# Mutating a nanobody against the Xre regulator

The target is the HTH-type transcriptional regulator Xre from an unclassified Pseudovibrio, and the sequence here may be just one domain of it.

Target sequence: MEKAAKQYESIGNRLRLIRDHTGLTQQEFAEKHGFNRARYNHWETGLRRISLDCAYKIRETYDITLDYIYLGREAGLPQSFIQTISKPTTKK

The binder is a nanobody (VHH).

Starting sequence: QVQLQESGGGLVQAGGSLRLSCAASGSLAGFVAYGWYRQAPGKEREFVATISWVGVTNYADSVKGRFTISRDNAKNTVYLQMNSLKPEDTAVYYCAVRIRESYYDTDYDLYWGQGTQVTVSS

Here is the predicted structure of the unmutated complex.
């Protein structure tokens, strides 16, 4: 059973929203942060949880909090990113 | 169903400037970003710049400080202002639109223009 893809689904979904904020493909986003592309894909799909060191790189680039990445708390997020997560067309 | 038309390429002397335009038509439902790429003879296509729908920009290191991506949402048009051009900037430049058509896709569908030639002579 492929329940492993669901274990970290919420973290993976928030990573995808962060990448949508940048407009970068998975390959470009991974290269920018020094991530292996296949490992990054596993984080976005929820198969694996992003490591703290790698999440910290994303925080340093976009000022998106670790509390958002891991816990979904929206306090302290940049306003432009709030605009991204409110975009209704990303759900179609 | 998205159609892209680049313009503004040409021949220019080193140190000169060009401004590329790319007009998008058709459906932009699911639009995420515009991008510019380039491909020199004998090389793989490489990333140049992107601008997301909220205005986040990214540039290749080789063009930072010389190129500026911008957009006009009313005209569905993206621009690339290229200053201080060098012979190594010679390439076919491609416009791209990035669309997430399905929530279940992990990456974007990319729609490409036909390209416009930029030639920088020394």
């Amino acid at each position: 059973m492929e329940k492993a893809a669901k274990q970290y689904e919420s973290i993976g979904n928030r990573l995808r929203l962060i990448r949508d904020h940048t407009g970068l493909t998975q390959q470009e986003f991974a290269e920018k942060h020094g991530f292996n592309r296949a490992r990054y894909n596993h984080w976005e799909t929820g198969l694996r949880r992003i490591s703290l060191d790698c999440a910290y790189k994303i925080r340093e680039t976009y000022d998106i909090t670790l509390d958002y990445i891991y816990l979904g708390r929206e306090a302290g997020l940049p306003q432009s990113f709030i605009q991204t997560i409110s975009k209704p067309t990303t759900k179609k | 169903q998205v159609q892209l038309q680049e313009s503004g390429g040409g021949l220019v002397q080193a140190g000169g400037s060009l401004r590329l335009s790319c007009a998008a038509s058709g459906s932009l439902a699911g639009f995420v970003a515009y991008g510019w790429y380039r491909q020199a003879p004998g090389k793989e296509r490489e990333f140049v710049a992107t601008i997301s729908w909220v205005g986040v920009t990214n540039y290749a290191d080789s063009v930072k400080g010389r190129f500026t991506i911008s957009r006009d949402n009313a005209k569905n048009t993206v621009y690339l202002q290229m200053n201080s051009l060098k012979p190594e900037d010679t390439a076919v430049y491609y416009c791209a639109v990035r669309i997430r058509e399905s929530y279940y896709d992990t990456d974007y569908d990319l729609y490409w223009g036909q390209g416009t030639q930029v030639t920088v002579s020394s």

The site centers on target residues R16 to E28, where a helix runs through a G23–L24–T25 loop into another helix. Nearby lies the target's C-terminal stretch, Q83 to K92. Numbering is sequential along each chain and follows no antibody scheme.

Every structure and binding effect described here is a computational prediction, not a measurement. Each round mutates the baseline, meaning the best design so far. Mutations always refer to the binder.

## Round 1: G30P+N58L

G30 in CDR1 grazes target T89. N58 in CDR2 rests against target L24 and hydrogen-bonds to K32.

Predicted binding after G30P+N58L is far worse than the baseline's, and the starting design stays. No reliable pose emerges. Proline may strain CDR1, and leucine cannot keep the hydrogen bond, but the two effects cannot be separated.

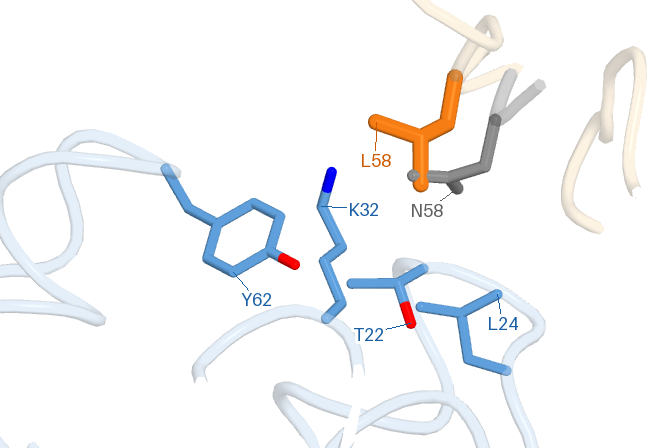
N58L with target T22, L24, K32 and Y62, showing the old side chain in gray, the new one in orange and target residues in blue. Here and below, any dashes link polar atoms that lie close in one sampled model; only those that persist from model to model count as bonds in the text.

## Round 2: G30L+T50K

G30 is again near target T89, while T50 in CDR2 lightly brushes target T22 and L24.

With G30L+T50K, predicted affinity falls sharply, so both are dropped. The complex is too uncertain to read contacts from. A long, charged lysine may fit poorly beside target L24, or position 30 may need glycine's flexibility.

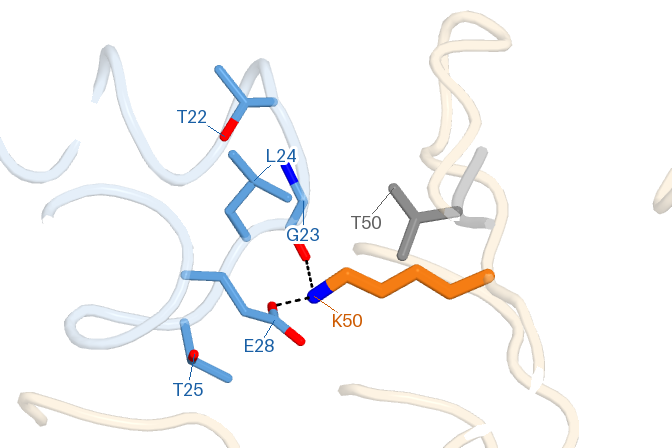
T50K beside target T22, G23, L24, T25 and E28.

## Round 3: S52F+V54A

In CDR2, S52 hydrogen-bonds to the backbone of target H21 and lies against T22. V54 touches target Q83.

For S52F+V54A, we'd expect much weaker binding, and the baseline stands. The variant finds no dependable placement. Phenylalanine plausibly crowds a spot sized for serine and cannot make its hydrogen bond, though trimming V54 may also contribute.

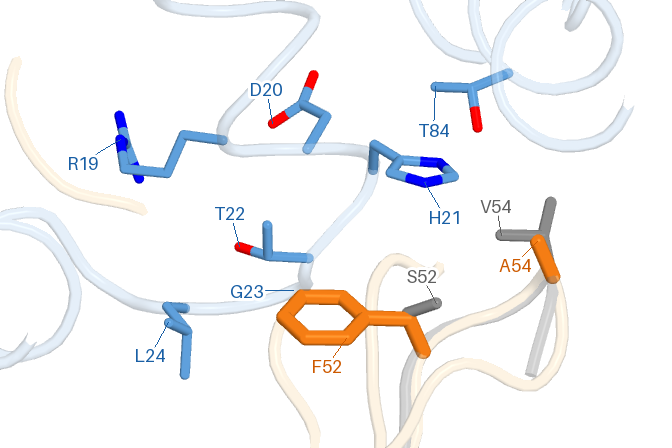
S52F+V54A laid onto the earlier design's pose, with target R19 to L24 and T84.

## Round 4: R100F+Y108A

In CDR3, R100 forms a salt bridge with target D20 and lies against R16, close to the like charges of R16 and R19. Y108 hydrogen-bonds to target D20 and covers L24 and T25.

Modelled binding after R100F+Y108A is far below the baseline's, and the pair is discarded. The pose is unresolved. Removing both polar partners of target D20, along with the tyrosine ring, probably outweighs any relief from charge repulsion.

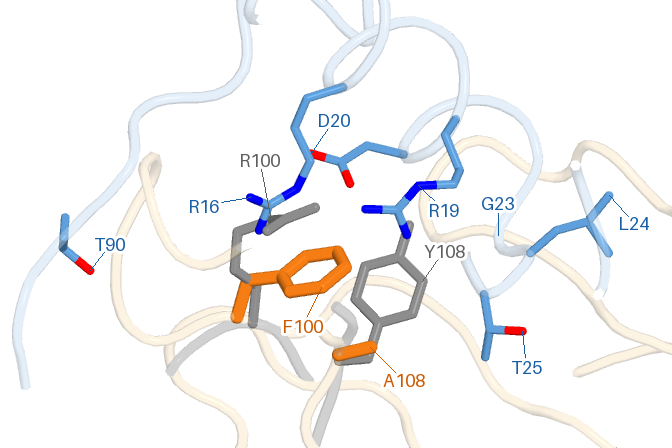
R100F+Y108A near target R16, R19, D20, L24 and T25.

## Round 5: R98Q

R98 in CDR3 hydrogen-bonds to the backbone of target G23 and forms a salt bridge with E28.

R98Q leaves computed affinity about steady and is not adopted. Glutamine keeps the G23 bond without the salt bridge, suggesting that the charge pair is dispensable. Elsewhere, binder Y103 gains a backbone hydrogen bond to target R16, while binder S52 and Y108 lose their contacts with target T22 and L24, respectively.

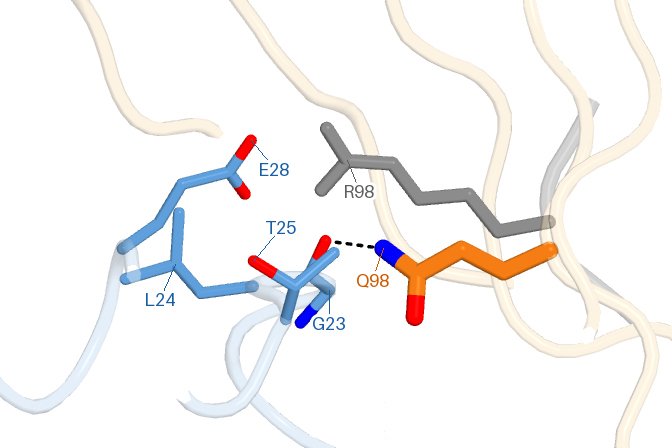
R98Q with target G23, L24, T25 and E28.

## Round 6: T50V

T50 makes only glancing contact with target T22 and L24.

For T50V, we'd expect stronger binding, and this variant becomes the baseline. Valine settles against target G23 and L24, although binder S52 loses its contact with target T22. The swap keeps threonine's branched shape and replaces its hydroxyl with a methyl, which likely suits this nonpolar patch better.

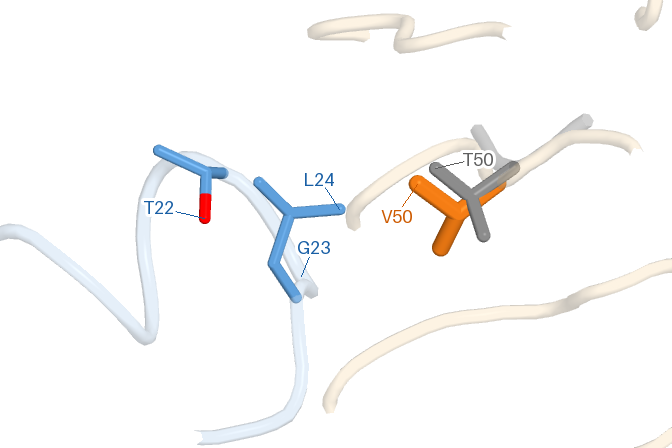
T50V beside target T22, G23 and L24.

## Round 7: Y103F

In the current baseline, Y103 in CDR3 lies against target N13 and hydrogen-bonds to it. It also makes a backbone hydrogen bond to target R16.

Predicted binding after Y103F is on par with the baseline's, so tyrosine stays. Phenylalanine loses both hydrogen bonds but contacts target N13, R16 and L17, while binder W53 lets go of target T84. Nonpolar contact may make up for the lost bonds.

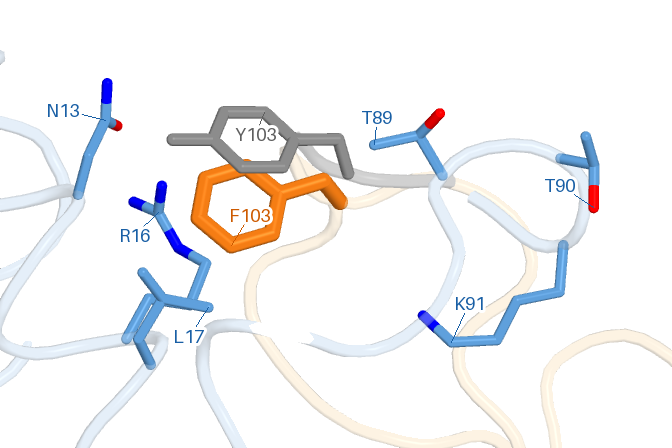
Y103F among target N13, R16, L17 and T89 to K91.

## Round 8: V56T+Y108F

V56 in CDR2 rests on target H21 and T22. Y108 hydrogen-bonds to target D20 and covers L24 and T25.

With V56T+Y108F, modelled affinity falls, and neither is kept. Threonine only skims target H21 and T22. Phenylalanine touches target D20, G23, L24 and T25 but has no hydroxyl to offer D20. Either the looser packing or the missing bond could account for the decline.

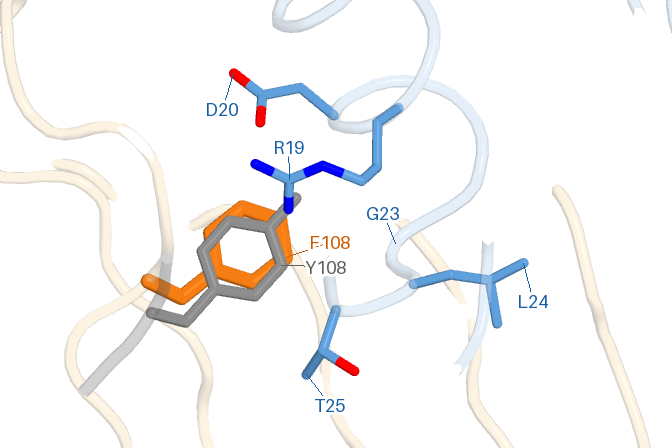
Y108F with target R19, D20, G23, L24 and T25.

## Round 9: V56H

V56, which contacts target H21 and T22, now changes alone.

For V56H, we'd expect binding much like the baseline's, and valine remains. Histidine keeps the contact with target H21 and trades T22 for Y62. The position appears to have room for a ring, with no net benefit.

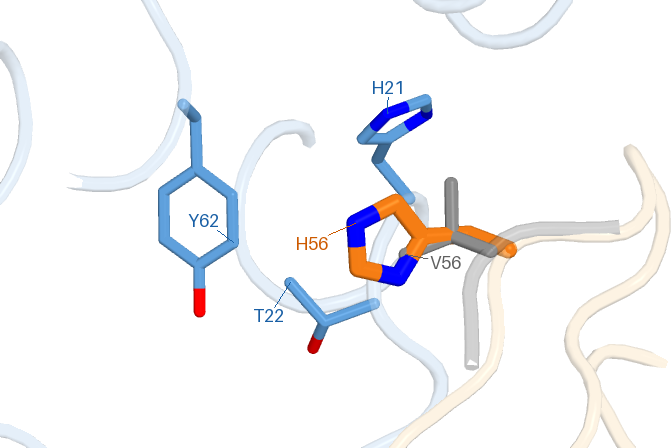
V56H near target H21, T22 and Y62.

## Round 10: Y103E

Y103 meets target N13 through packing and a hydrogen bond, and R16 through a backbone hydrogen bond.

Computed binding after Y103E is about level with the baseline's, and the mutation is set aside. Glutamate retains only the backbone bond and forms no salt bridge with target R16. Since phenylalanine and glutamate are both tolerated, this side chain seems to matter little.

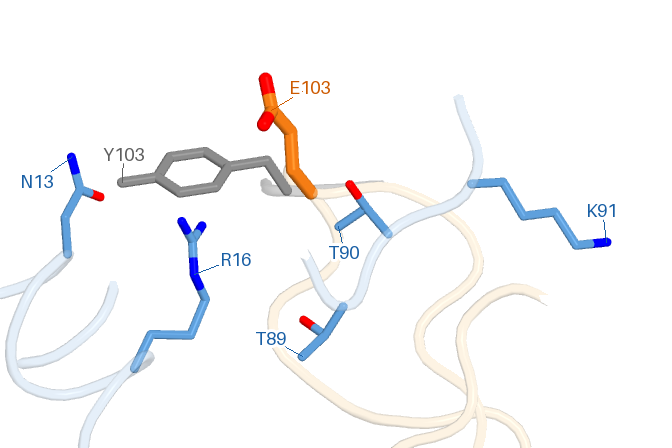
Y103E with target N13, R16 and T89 to K91.

## Round 11: V50P+Y104H

V50 sits against target G23 and L24. Y104 in CDR3 has faint contact with target E9 and R16.

V50P+Y104H lowers predicted affinity, leaving the baseline unchanged. Proline hardly reaches target G23 and L24, and histidine has no stable partner on the target. Losing valine's fit is a plausible cause, as is proline disturbing the strand, but Y104H may share the blame.

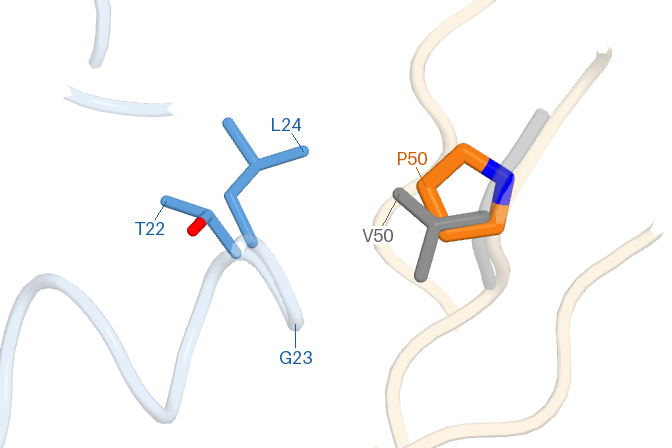
V50P beside target T22, G23 and L24.

## Round 12: W53Y+D107Q

W53 in CDR2 lies along target Q83, T84 and K87. D107 in CDR3 forms salt bridges with target R19 and R37, touches T25 and Q26, and hydrogen-bonds to the Q26 backbone.

For W53Y+D107Q, we'd expect stronger binding, and both join T50V in the baseline. Tyrosine contacts only target K87, and glutamine hydrogen-bonds to target Q26. Binder R100 is also no longer close to the like charge of target R19. That relief may help, but the contacts do not readily explain a gain despite the lost salt bridges.

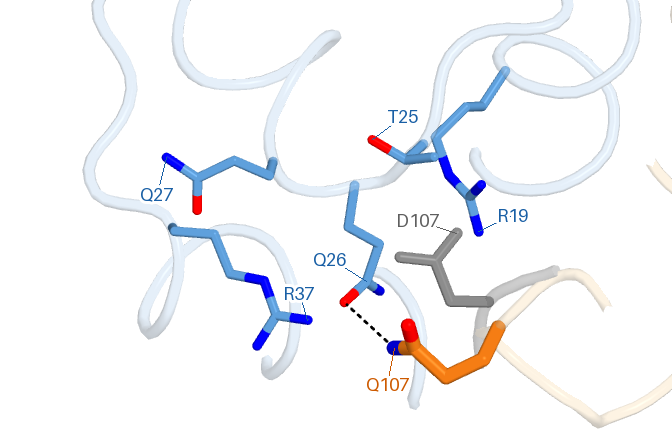
D107Q with target R19, T25, Q26, Q27 and R37.

## Round 13: Y53H

The newly installed Y53 leans on target K87.

Predicted binding after Y53H is on par with the baseline's, so tyrosine is retained. Histidine touches target T84 as well as K87. A smaller ring seems able to serve this surface equally well.

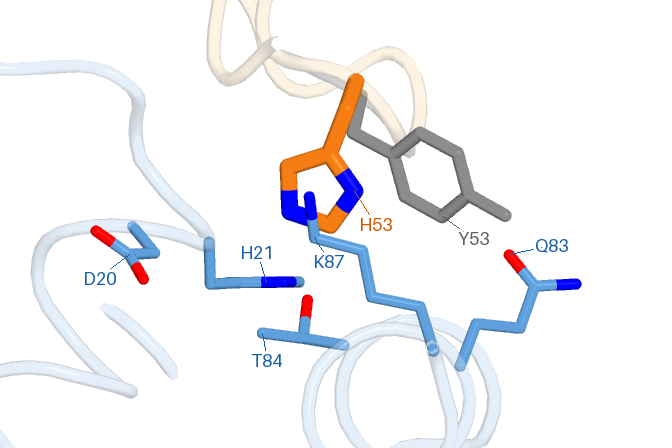
Y53H near target D20, H21, Q83, T84 and K87.

## Round 14: R98H

R98 still holds its hydrogen bond to the backbone of target G23 and its salt bridge with E28.

With R98H, computed affinity rises, and the mutation enters the baseline. Histidine keeps the G23 bond and gives up the salt bridge. Binder Y37 now packs against target E28, and binder N58 gains a hydrogen bond to target Y62. Binder V56 and R100 lose their packing with target T22 and R16, respectively.

Glutamine also removed the charge, on an earlier baseline, without a predicted gain. The benefit may therefore come from histidine's compact shape letting its neighbors settle.

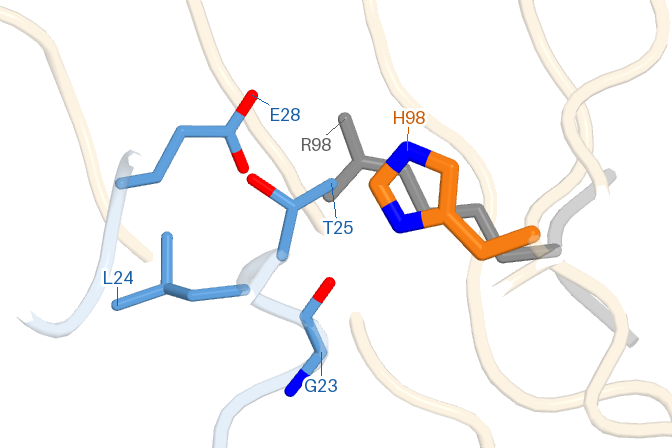
R98H with target G23, L24, T25 and E28.

## Round 15: S52L+T106V

S52 hydrogen-bonds to the backbone of target H21 and touches T22. T106 in CDR3 rests on target R16, makes a backbone hydrogen bond to R19 and hydrogen-bonds to N41.

For S52L+T106V, we'd expect far weaker binding, and the pair is rejected. No trustworthy pose is found. Both mutations remove a hydroxyl from a hydrogen-bonding residue. As in round 3, bulk at position 52 is a suspect, though it is never tested alone.

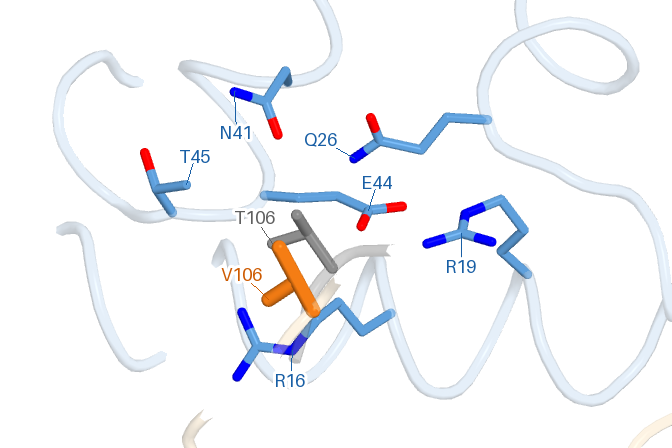
T106V laid onto the earlier design's pose, with target R16, R19, Q26, N41, E44 and T45.

## Round 16: Y53W

In this baseline, Y53 contacts target D20 and T89 and hydrogen-bonds to the K87 backbone.

Modelled binding after Y53W roughly matches the baseline's, and tyrosine stays. Tryptophan returns to target Q83, T84 and K87. Binder F31 regains a backbone hydrogen bond to target K87, but binder T106 loses its bond to target N41, among other shifts. The even outcome suggests that D107Q drove the predicted gain in round 12, although the background now includes R98H.

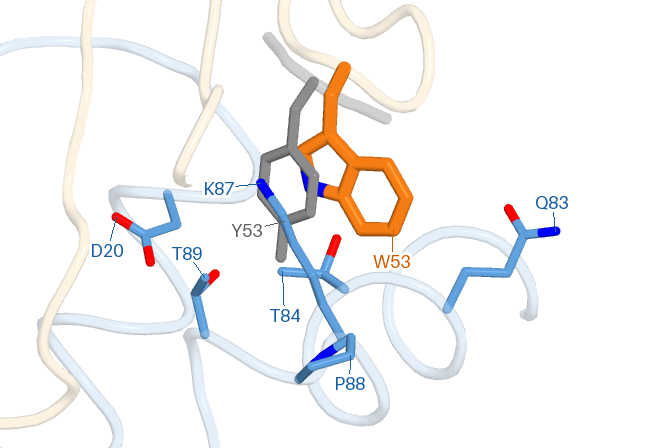
Y53W among target D20, Q83, T84, K87, P88 and T89.

## Round 17: V32L+Y108T

V32 in CDR1 touches target D20 and T89. Y108 now hydrogen-bonds to target R19 and D20 while covering L24 and T25.

V32L+Y108T causes a large fall in predicted affinity and is not carried forward. Leucine keeps valine's contacts, whereas threonine keeps target R19 and T25 but loses D20 and L24. Binder R100 is again near the like charge of target R19, and binder Y53 and N58 lose hydrogen bonds to target K87 and Y62, respectively. The short threonine is the likelier cause, though this pair cannot prove it.

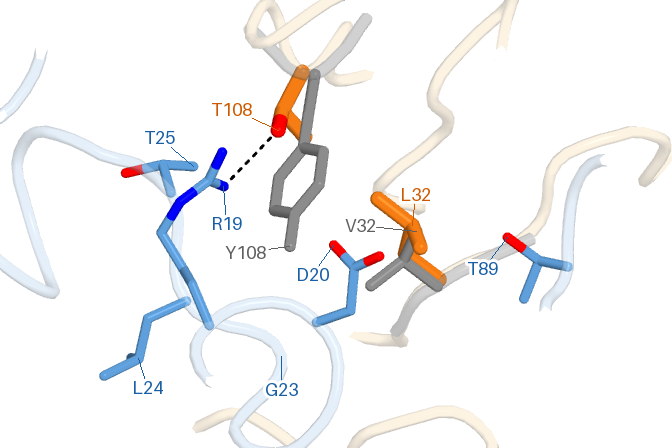
V32L+Y108T with target R19, D20, G23, L24, T25 and T89.

## Round 18: V54T+S102L

V54 now rests against target H21, and S102 in CDR3 just brushes target T90.

For V54T+S102L, we'd expect weaker binding, so the baseline holds. Threonine hydrogen-bonds to target H21, including its backbone, and touches T84. Leucine finds no lasting contact. Binder V32, Y53 and Y103 lose interactions with target T89, K87 and N13, respectively. The new bonds may not repay these losses and the cost of stripping water from a hydroxyl.

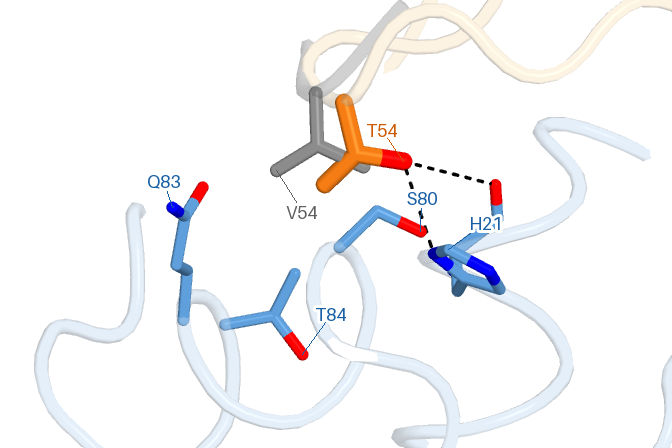
V54T near target H21, S80, Q83 and T84.

## Round 19: V54H

V54, whose partner is target H21, changes on its own.

Predicted binding after V54H is worse than the baseline's, and valine is kept. Histidine leaves target H21 for Q83 and T84. Binder R100 regains target R16, but binder V32, S52 and Y53 lose packing with target T89, T22 and D20, respectively. A compact nonpolar residue probably seats CDR2 better.

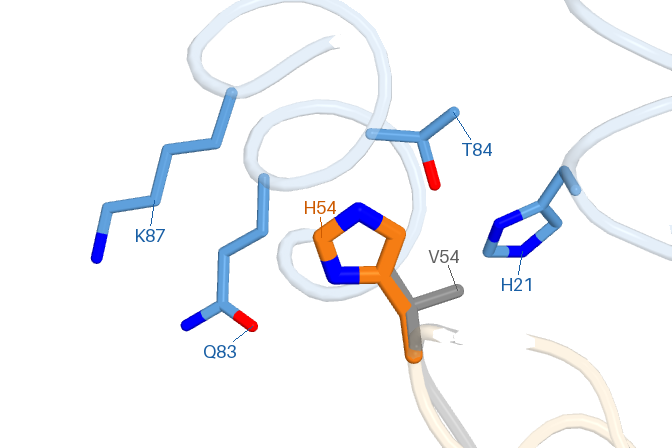
V54H with target H21, Q83, T84 and K87.

## The final design

The best design is the round 14 variant, T50V+W53Y+R98H+D107Q. It is predicted to bind far better than the starting nanobody, with a confidently modelled interface.

Final sequence: QVQLQESGGGLVQAGGSLRLSCAASGSLAGFVAYGWYRQAPGKEREFVAVISYVGVTNYADSVKGRFTISRDNAKNTVYLQMNSLKPEDTAVYYCAVHIRESYYDTQYDLYWGQGTQVTVSS

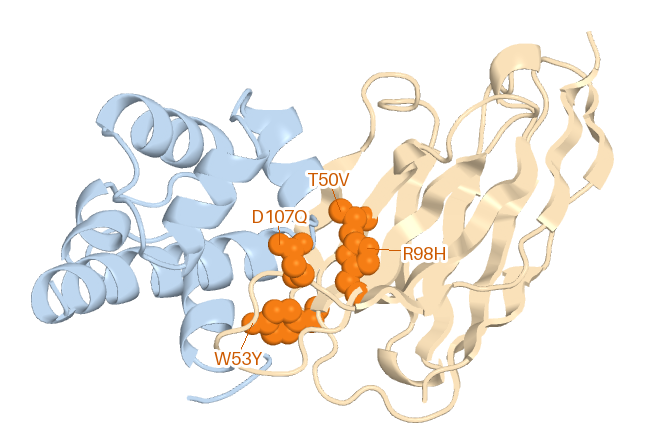
The whole final complex, with the target in pale blue, the binder in pale orange and side chains that differ from the start as orange spheres.

## What this target wants from a binder

The predictions favor close coverage of target D20 to T25. On the binder, that means a small, branched, nonpolar valine at 50 against target G23 and L24, and another at 54 against target H21. Histidine is preferred at 98, where it bonds to the backbone of target G23. Neutral glutamine at 107, facing target Q26, also appears favorable. The starting salt bridges at 98 and 107 seem unnecessary.

The predictions also favor keeping binder Y108, whose ring covers target L24 and T25 while its hydroxyl reaches D20, and the small S52, which bonds to the backbone of target H21. Binder G30, N58, R100 and T106 are prudent to retain too. All of these were changed only in pairs, so their individual importance is inferred.

There is more freedom at binder position 53, which accepts tyrosine, histidine or tryptophan. Position 56 accepts valine or histidine, and 103 accepts tyrosine, phenylalanine or glutamate.

The variants with weaker predicted binding argue against bulk at 52, lysine or proline at 50, polar replacements at 54, and anything at 108 that gives up the hydrogen bond to target D20.